The starting design was an antibody Fv directed against a PqqD family protein from Lactobacillales. All structures and binding effects described here were computed, not measured, and may be mistaken.

Target sequence: MFELLLDTEFLTFSDQAVLVKEGYIFEINETGEEIIRMIIKGNDIDDIKLYLFEKFNVVDKHELDNDVDNFVEFLLKNELARRVL

Starting design: VH: DVQLQESGPSLVKPSQTLSLTCSVTGDTRSSPQWSWIRKFPGNRLEYMGYVFKGFFTFYNPSLKSRISITRDTSKNQYYLDLNSVTTEDTATYYCANPRDGYWGQGTLVTVSA VL: DIVLTQSPATLSVTPGNSVSLSCRASQSVRNYLHWYQQKSHESPRLLIKYASTRLSGIPSRFRGRGRGTRFRLSINSVETEDFGMYFCQQDKSPNPTFGGGTKLEIK

This is the structural model for those sequences.
């Protein structure tokens, strides 16, 4: 399970989502936005992978799973998110 | 095995846009982060920005509003656009996946009137 | 941004002798510190990742150590192929940065 840190801001505009941490701004694409929203709702990584696989008609599930793992690792490393429980 | 190759002009005039292409070959399925890095005369390296596949893009704040990094997944290509260049943008430009140790050969771009 | 300060700027050495290169960070980068070699007319080559992990194919004479703000790259018994530039690089922060480099040259 994961959660955004309290000082990580998730902001949405009409055509762009961003994460903001300590003055750094990350421009979030559609798939990244879906992952962030699912983390906020309390979904685990396996739920996220299954949802994205089905929603985007992904051909290579292994690549998707690896990309999601690397994205979550990036969030953890940059203290945008943390593990819980 | 992954290989990267930069292509684009070697000479750009001040105030124009510098546009470069990174062509990637090989199995990239495990390589989510693709970066542009430049080396100035005098051996100073600057990380310009990166894309994390279909999730996000990050730009060095020092290049804010001048830089764009985009991709074309069908061609396995990544693009760098740097607007409003000056002679201070003269550098060797690399595309890279630094996490896995993959770098292109670099392309020297000179900005001169 | 995290500033990396490398010293010395130039290091002259006779092949066969050993050297140690320094990299200091303006704030802790934990172990997110990596070392690159760049020879003339070549692309950077990753030698050491996460302060101390050598990449496959890198000779054992290259050794990295350190944590937090102070890091060193050691080269035991320098060979003629080792001359060139050495850079440290951090990716602890979202905006990765490089040190100014150390030039290793023949004495």
């Amino acid at each position: 399970m994961f959660e955004l840190l309290l000082d990580t801001e998730f902001l949405t505009f009409s055509d762009q989502a961003v994460l903001v941490k300590e003055g750094y701004i990350f421009e979030i694409n559609e798939t990244g936005e879906e992952i962030i929203r699912m983390i906020i709702k309390g979904n685990d990584i396996d739920d996220i992978k299954l949802y994205l696989f089905e929603k985007f008609n992904v051909v290579d599930k292994h690549e998707l799973d690896n990309d999601v793992d690397n994205f979550v690792e990036f969030l953890l490393k940059n203290e945008l998110a943390r593990r819980v429980l | 095995d992954v290989q990267l190759q930069e292509s684009g002009p070697s000479l750009v005039k001040p105030s124009q846009t510098l546009s470069l292409t990174c062509s990637v070959t090989g199995d990239t399925r495990s390589s989510p982060q693709w970066s542009w890095i430049r080396k100035f005369p005098g051996n100073r390296l600057e990380y310009m920005g990166y894309v994390f596949k279909g999730f996000f893009t990050f730009y060095n704040p020092s290049l804010k509003s001048r830089i764009s990094i985009t991709r074309d997944t069908s061609k396995n290509q990544y693009y760098l656009d740097l607007n409003s260049v000056t002679t201070e943008d003269t550098a060797t430009y690399y595309c890279a996946n630094p996490r896995d140790g993959y770098w292109g050969q670099g392309t020297l771009v000179t900005v001169s009137a | 941004d995290i500033v990396l300060t490398q010293s010395p700027a130039t290091l002259s050495v006779t092949p066969g002798n050993s050297v140690s290169l320094s990299c200091r960070a303006s704030q802790s980068v934990r172990n997110y510190l990596h070392w690159y070699q760049q020879k003339s007319h070549e692309s950077p080559r990753l030698l050491i990742k996460y302060a101390s992990t050598r990449l496959s194919g890198i000779p054992s004479r290259f050794r990295g150590r350190g944590r937090g703000t102070r890091f060193r790259l050691s080269i035991n018994s320098v060979e003629t192929e080792d001359f060139g530039m050495y850079f440290c690089q951090q990716d602890k922060s979202p905006n990765p940065t490089f040190g100014g480099g150390t030039k290793l040259e023949i004495k």

Residues are numbered sequentially along each chain, without an antibody numbering scheme. In the starting complex, CDR-H2 lay across a strand and a neighbouring helical surface of the target. VH Y50, F52, F55 and F56 gathered around a largely hydrophobic patch that included target F26, I28, I35, F71 and F74. The backbones of VH F55 and T57 were hydrogen-bonded to those of target N29 and E27, respectively, while VH F58 and Y59 rested along the strand. On one flank, VH R29 and K53 paired with acidic target residues, and VH P32 touched target N70. On the other, VL Y32 and D91 met target K77, and VL P94 and N95 lay against target Y24.

Each variant was compared with the parent sequence, meaning the best design up to that point.

## Variant 1: VH F55L

The binder with VH F55L was predicted to be a weaker hit than the parent sequence. In CDR-H2, F55 had packed against target T31, G32, I35, D67 and F71. Leucine kept the backbone hydrogen bond to target N29 but reached only T31 and F71, and the salt bridge between VH K53 and target E63 was also lost. The smaller, branched side chain probably filled this site less completely than the aromatic ring. F55 was retained.

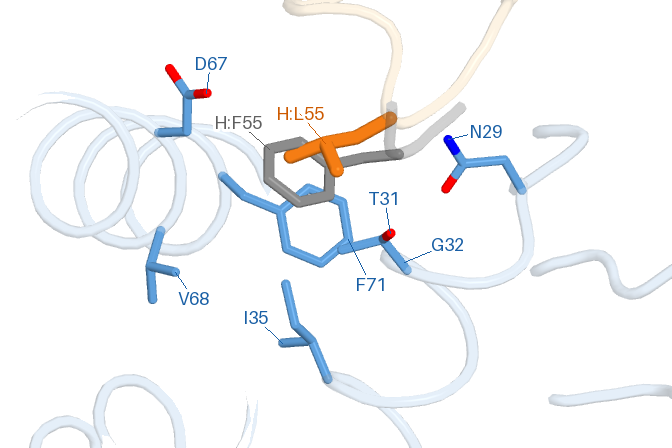
VH F55L is shown with the old side chain in gray, the new one in orange, and target residues including T31, I35 and F71 in blue. In every panel, a dashed line is a polar contact in that particular model; the description keeps to bonds found in a majority of the models.

## Variant 2: VL P94N

With VL P94N, predicted binding weakened sharply. The CDR-L3 proline had rested on the rings of target Y24 and F26, whereas the asparagine variant could not be placed on the target reliably. A polar amide may be costly to bury against these aromatic residues, although no dependable structure was available to support that reading. The substitution was discarded.

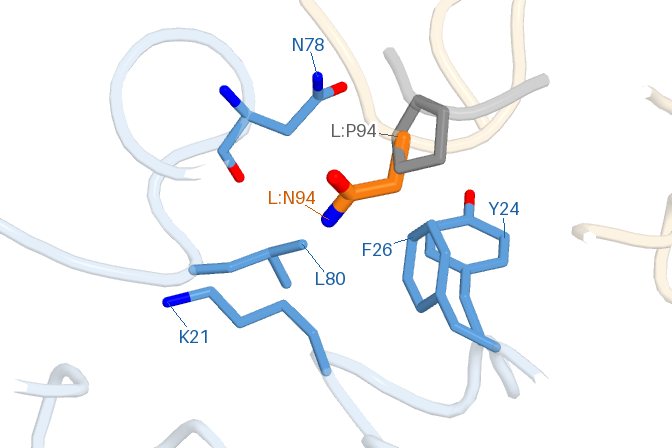
VL P94N is shown with nearby target residues, including Y24, F26 and N78.

## Variant 3: VL P94A

VL P94A was evaluated next, and this binder was predicted to bind about as strongly as the parent sequence. Alanine preserved the packing against target Y24 and F26 and added a backbone hydrogen bond to target N78. Taken with the asparagine result, this suggested that the position needed a compact, nonpolar residue more than it needed the proline ring itself. In the absence of a clear gain, P94 was kept.

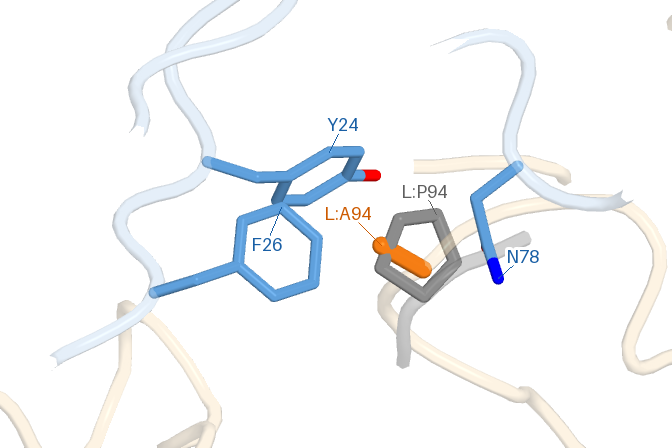
VL P94A is shown with target Y24, F26 and N78.

## Variant 4: VH G101D

Upon the VH G101D substitution, the complex was predicted to form more readily. Neither glycine nor aspartate at this CDR-H3 position made a persistent contact with the target, so the contacts did not explain the gain. Replacing glycine restricts backbone freedom, and an indirect effect on the loop was one possibility. This variant became the parent sequence.

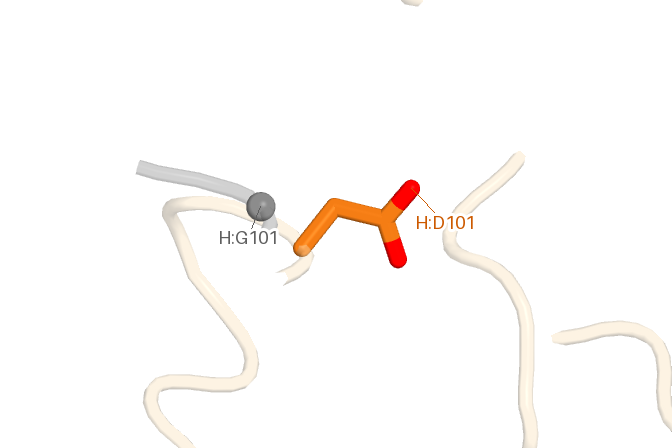
VH G101D is shown, with no target residue close enough to be drawn.

## Variant 5: VH P98T

According to the model, VH P98T probably raised affinity for the target. This residue, also in CDR-H3, had no stable contact with the target before or after the change. Threonine restores a backbone NH and permits conformations that proline excludes, which may have let the loop settle differently, but the cause remained unresolved. P98T was carried forward together with G101D.

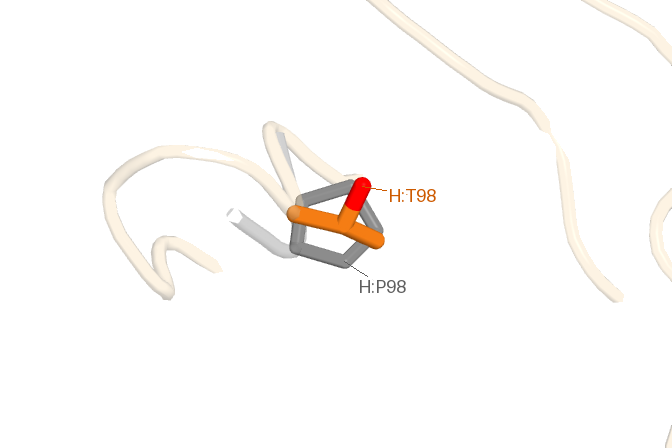
VH P98T is shown, with no target residue near enough to appear.

## Variant 6: VH F56G

The modelled grip of the VH F56G variant on the target loosened greatly. The CDR-H2 phenylalanine had spanned strand residues F26 and I28 and helical residues F71 and F74 of the target. Glycine only grazed target E27, I28 and N29. New packing of VH F55 on target V68 and a salt bridge from VL K92 to target E79 did not compensate. Removing the ring most likely left the middle of the hydrophobic patch unfilled, and the added backbone flexibility may have contributed. F56 was retained.

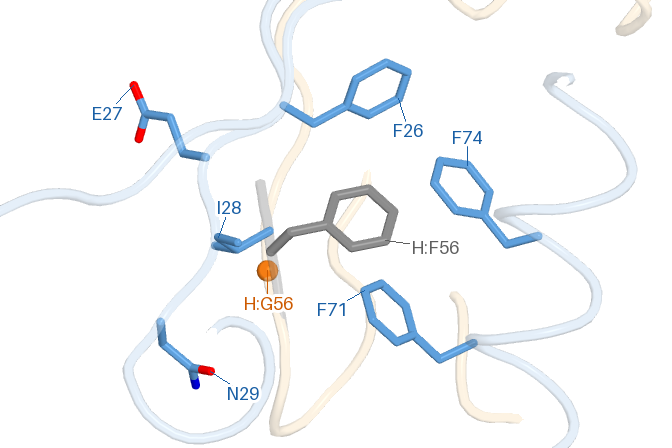
VH F56G is shown with target residues including F26, I28, F71 and F74.

## Variant 7: VL D91Y

The binder with VL D91Y was predicted to be a hit comparable to the parent sequence. The CDR-L3 aspartate had engaged target K77 through both a salt bridge and a backbone hydrogen bond. Tyrosine kept the hydrogen bond and packed against the lysine in place of the charge pairing. Because lysine offers a long aliphatic stem as well as a charged tip, the two arrangements may have been of similar value. The parent sequence was unchanged.

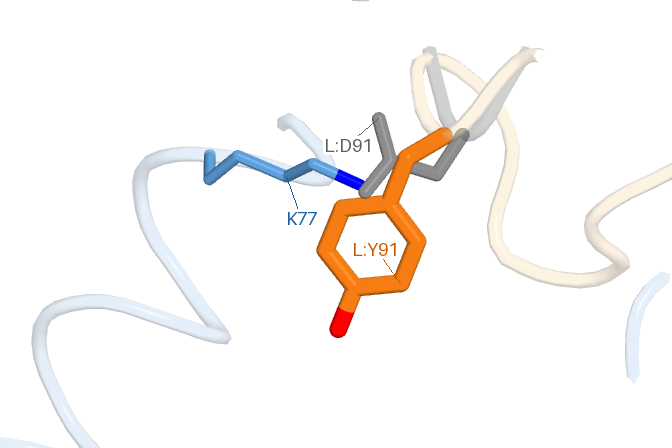
VL D91Y is shown beside target K77.

## Variant 8: VH R29Y

With VH R29Y, predicted binding held roughly steady. In CDR-H1, arginine had formed a salt bridge with target D60 and packed on E63. Tyrosine instead lay against target H62 and made a backbone hydrogen bond to N66, as did the neighbouring VH S30. This edge of the interface thus appeared to accept different sets of contacts, with the D60 salt bridge being replaceable. R29 was kept.

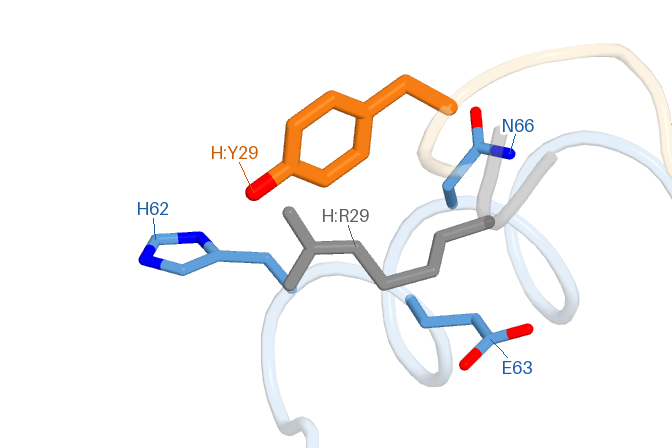
VH R29Y is shown with target H62, E63 and N66, with the old binder superposed on the new pose.

## Variant 9: VH F55L

VH F55L was evaluated in the background of VH P98T/G101D, and this binder was predicted to bind much more weakly than the parent sequence. As before, leucine held the backbone hydrogen bond to target N29 and the packing on T31 and F71, but gave up G32, I35 and D67. The same loss in both backgrounds supported the inference that hydrophobicity alone was insufficient and that the size and flat shape of the ring mattered. The substitution was not adopted.

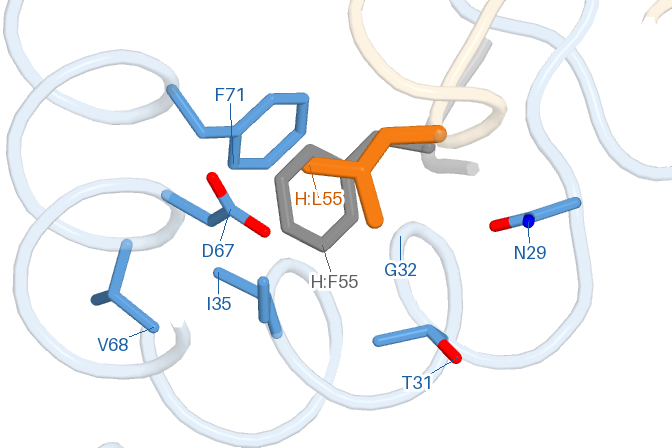
VH F55L is shown with target residues including T31, G32, I35, D67 and F71.

## Variant 10: VH P32V

Upon introduction of VH P32V, the modelled complex formed more readily. Valine packed against target N70 just as the CDR-H1 proline had, and a backbone hydrogen bond between VH G54 and target N29, present in the parent sequence, disappeared. These changes did not account for the improvement. Valine may have fitted the site better or relieved a constraint on the loop backbone. VH P32V/P98T/G101D became the parent sequence.

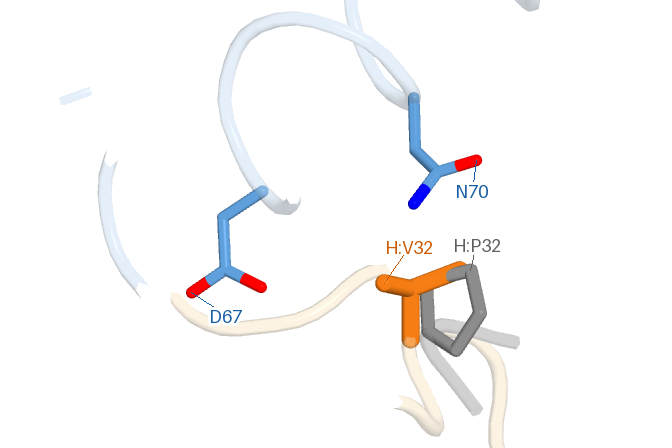
VH P32V is shown with target D67 and N70.

## Variant 11: VL R30S

According to the model, VL R30S probably left affinity essentially unaltered. Neither residue at this CDR-L1 position engaged the target consistently. The tolerance for losing both a long side chain and a positive charge was in keeping with a position outside the contact surface. The substitution was not carried forward.

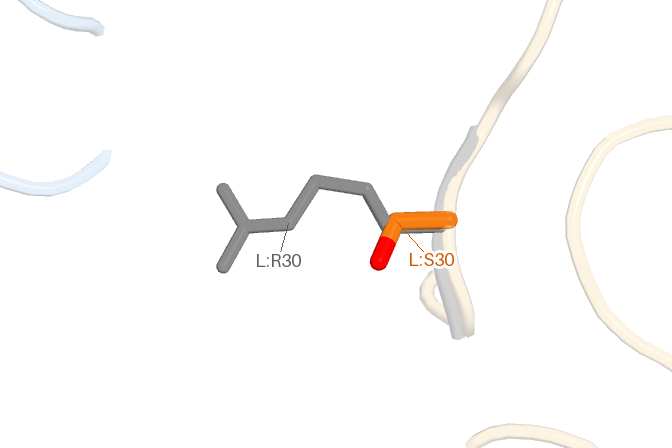
VL R30S is shown, with no target residue lying close enough to be included.

## Variant 12: VH F58Y

The predicted grip of the VH F58Y variant neither tightened nor loosened appreciably. In the parent sequence, this CDR-H2 residue lay along target Y24, I25 and F26. Tyrosine maintained the packing on Y24 and F26, though not on I25, and its hydroxyl gained no hydrogen bond to the target. The ring common to both residues probably supplied most of the useful contact. F58 was kept.

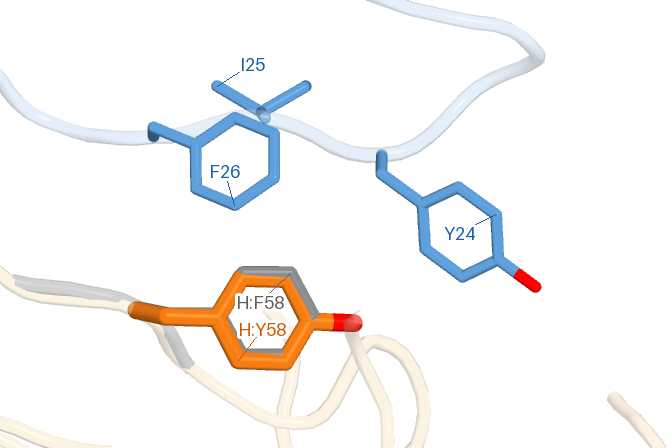
VH F58Y is shown with target Y24, I25 and F26.

## Variant 13: VH K53H

The binder with VH K53H was predicted to be a far weaker hit than the parent sequence. The CDR-H2 lysine had formed salt bridges with target E63 and D67. Histidine still packed on D67 and hydrogen-bonded to it, but made neither salt bridge. VH R29 also lost target D60 and E63, and VH Y59 lost E27. New contacts, from VH G54 to target N29 and from VH P61 and VL D1 to target Y24, did not offset these losses and suggested that the Fv had shifted. Being shorter and mostly uncharged at neutral pH, histidine was probably a poor partner for the acidic pair. K53 was retained.

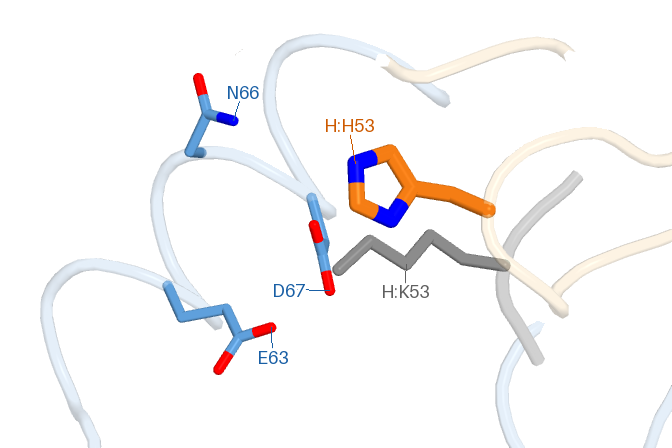
VH K53H is shown with target E63, N66 and D67.

## Variant 14: VH F55R

With VH F55R, predicted binding fell steeply. No reliable binding geometry emerged, so the contacts made by phenylalanine could not be compared with those of arginine. Although target D67 offered a possible charge partner, the site also included I35 and F71. A flexible, charged side chain presumably could not reproduce the packing of the ring there. The variant was set aside.

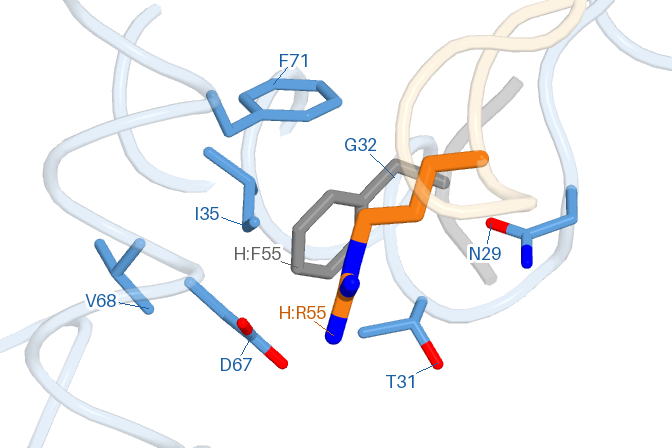
VH F55R is shown with target residues including I35, D67 and F71.

## Variant 15: VH K53F

VH K53F was evaluated, and this binder was expected to bind far more weakly than the parent sequence. Its position on the target was left uncertain. Phenylalanine can form neither of the salt bridges that lysine made with target E63 and D67, and it lacks even the hydrogen-bonding capacity of histidine. Both replacements therefore pointed to a need for a positive charge on a long side chain. The lysine remained in place.

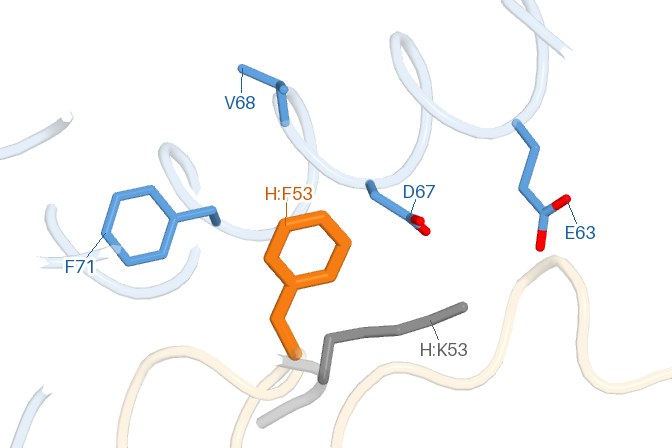
VH K53F is shown with target E63, D67, V68 and F71.

## Variant 16: VH F55D

Upon the VH F55D substitution, the complex was predicted to form much less readily, and no trustworthy arrangement of the partners was obtained. Aspartate would place a small, negatively charged group where the ring had contacted target I35, F71 and the similarly charged D67. Lost packing and charge repulsion were both plausible causes. With leucine, arginine and aspartate all disfavoured, the simplest inference was that the site preferred a large, uncharged ring. F55 was again retained.

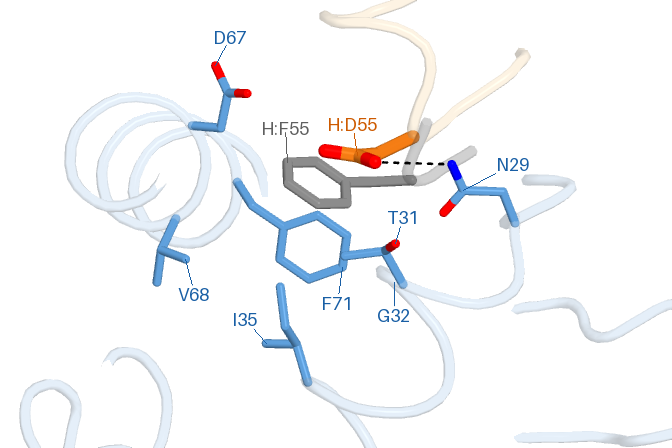
VH F55D is shown with target residues including T31, I35, D67 and F71.

## Variant 17: VH F52L

According to the model, VH F52L probably lowered affinity substantially. The CDR-H2 phenylalanine had packed against target N70, F71 and F74, of which leucine kept only F74. VH F56 acquired contacts with target L19, L75 and L80, suggesting some rearrangement, but these did not make up the deficit. As at VH position 55, leucine appeared unable to cover the surface reached by an aromatic ring. The substitution was discarded.

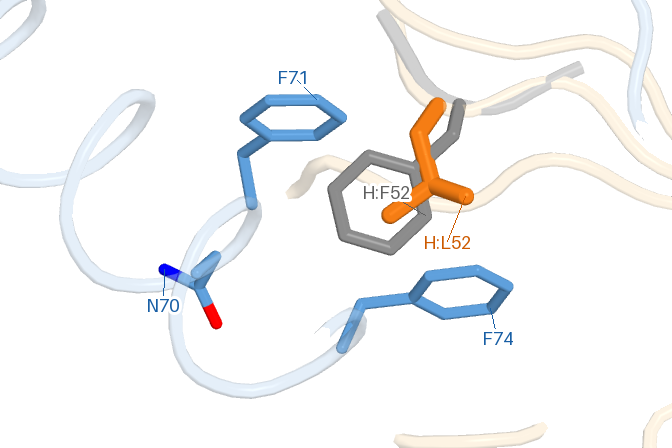
VH F52L is shown with target N70, F71 and F74.

## Final design

The best design overall was VH P32V/P98T/G101D, with VL unchanged.

Final sequence: VH: DVQLQESGPSLVKPSQTLSLTCSVTGDTRSSVQWSWIRKFPGNRLEYMGYVFKGFFTFYNPSLKSRISITRDTSKNQYYLDLNSVTTEDTATYYCANTRDDYWGQGTLVTVSA VL: DIVLTQSPATLSVTPGNSVSLSCRASQSVRNYLHWYQQKSHESPRLLIKYASTRLSGIPSRFRGRGRGTRFRLSINSVETEDFGMYFCQQDKSPNPTFGGGTKLEIK

It was predicted to bind far better than the starting design, and its interface was modelled with confidence. The CDR-H2 contacts of the starting design were preserved. Differences included a hydrogen bond from VH R99 to target N70 and packing of VL P94 on target N78, while VL D91 held target K77 by the backbone hydrogen bond alone. The R99 contact was compatible with an adjustment of CDR-H3 but could not be assigned to any one substitution.

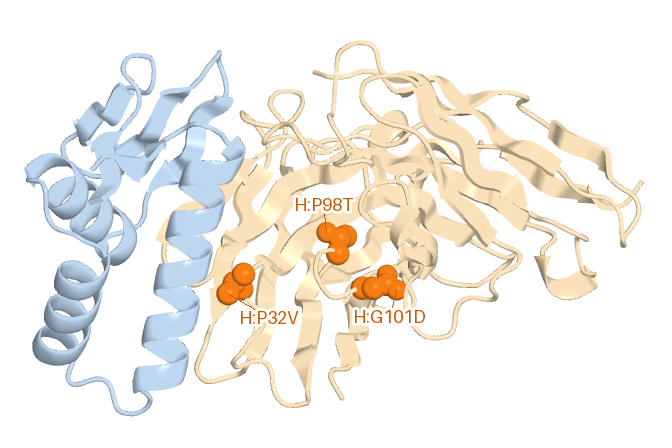
The final complex is shown with the target in pale blue, the binder in pale orange, and side chains that differ from the starting design as orange spheres.

## What the predictions favoured

The predictions favoured an interface carried by CDR-H2, with phenylalanines at VH 52, 55 and 56 covering the target patch around F26, I28, I35, F71 and F74. Beside them, they favoured a long, positively charged side chain at VH 53 to pair with target E63 and D67. Against target Y24 and F26, either phenylalanine or tyrosine served at VH 58, and a compact nonpolar residue, proline or alanine, served at VL 94. The peripheral positions VH 29, VL 30 and VL 91 each tolerated the change tested.

The predicted gains came from valine at VH 32, threonine at VH 98 and aspartate at VH 101, none of which itself added a target contact, so these may reflect the needs of the antibody loops more than those of the target surface. The changes to avoid, on these predictions, were shrinking any of the central phenylalanines, placing a charge at VH 55, exchanging VH K53 for an uncharged ring, and putting a polar amide at VL 94.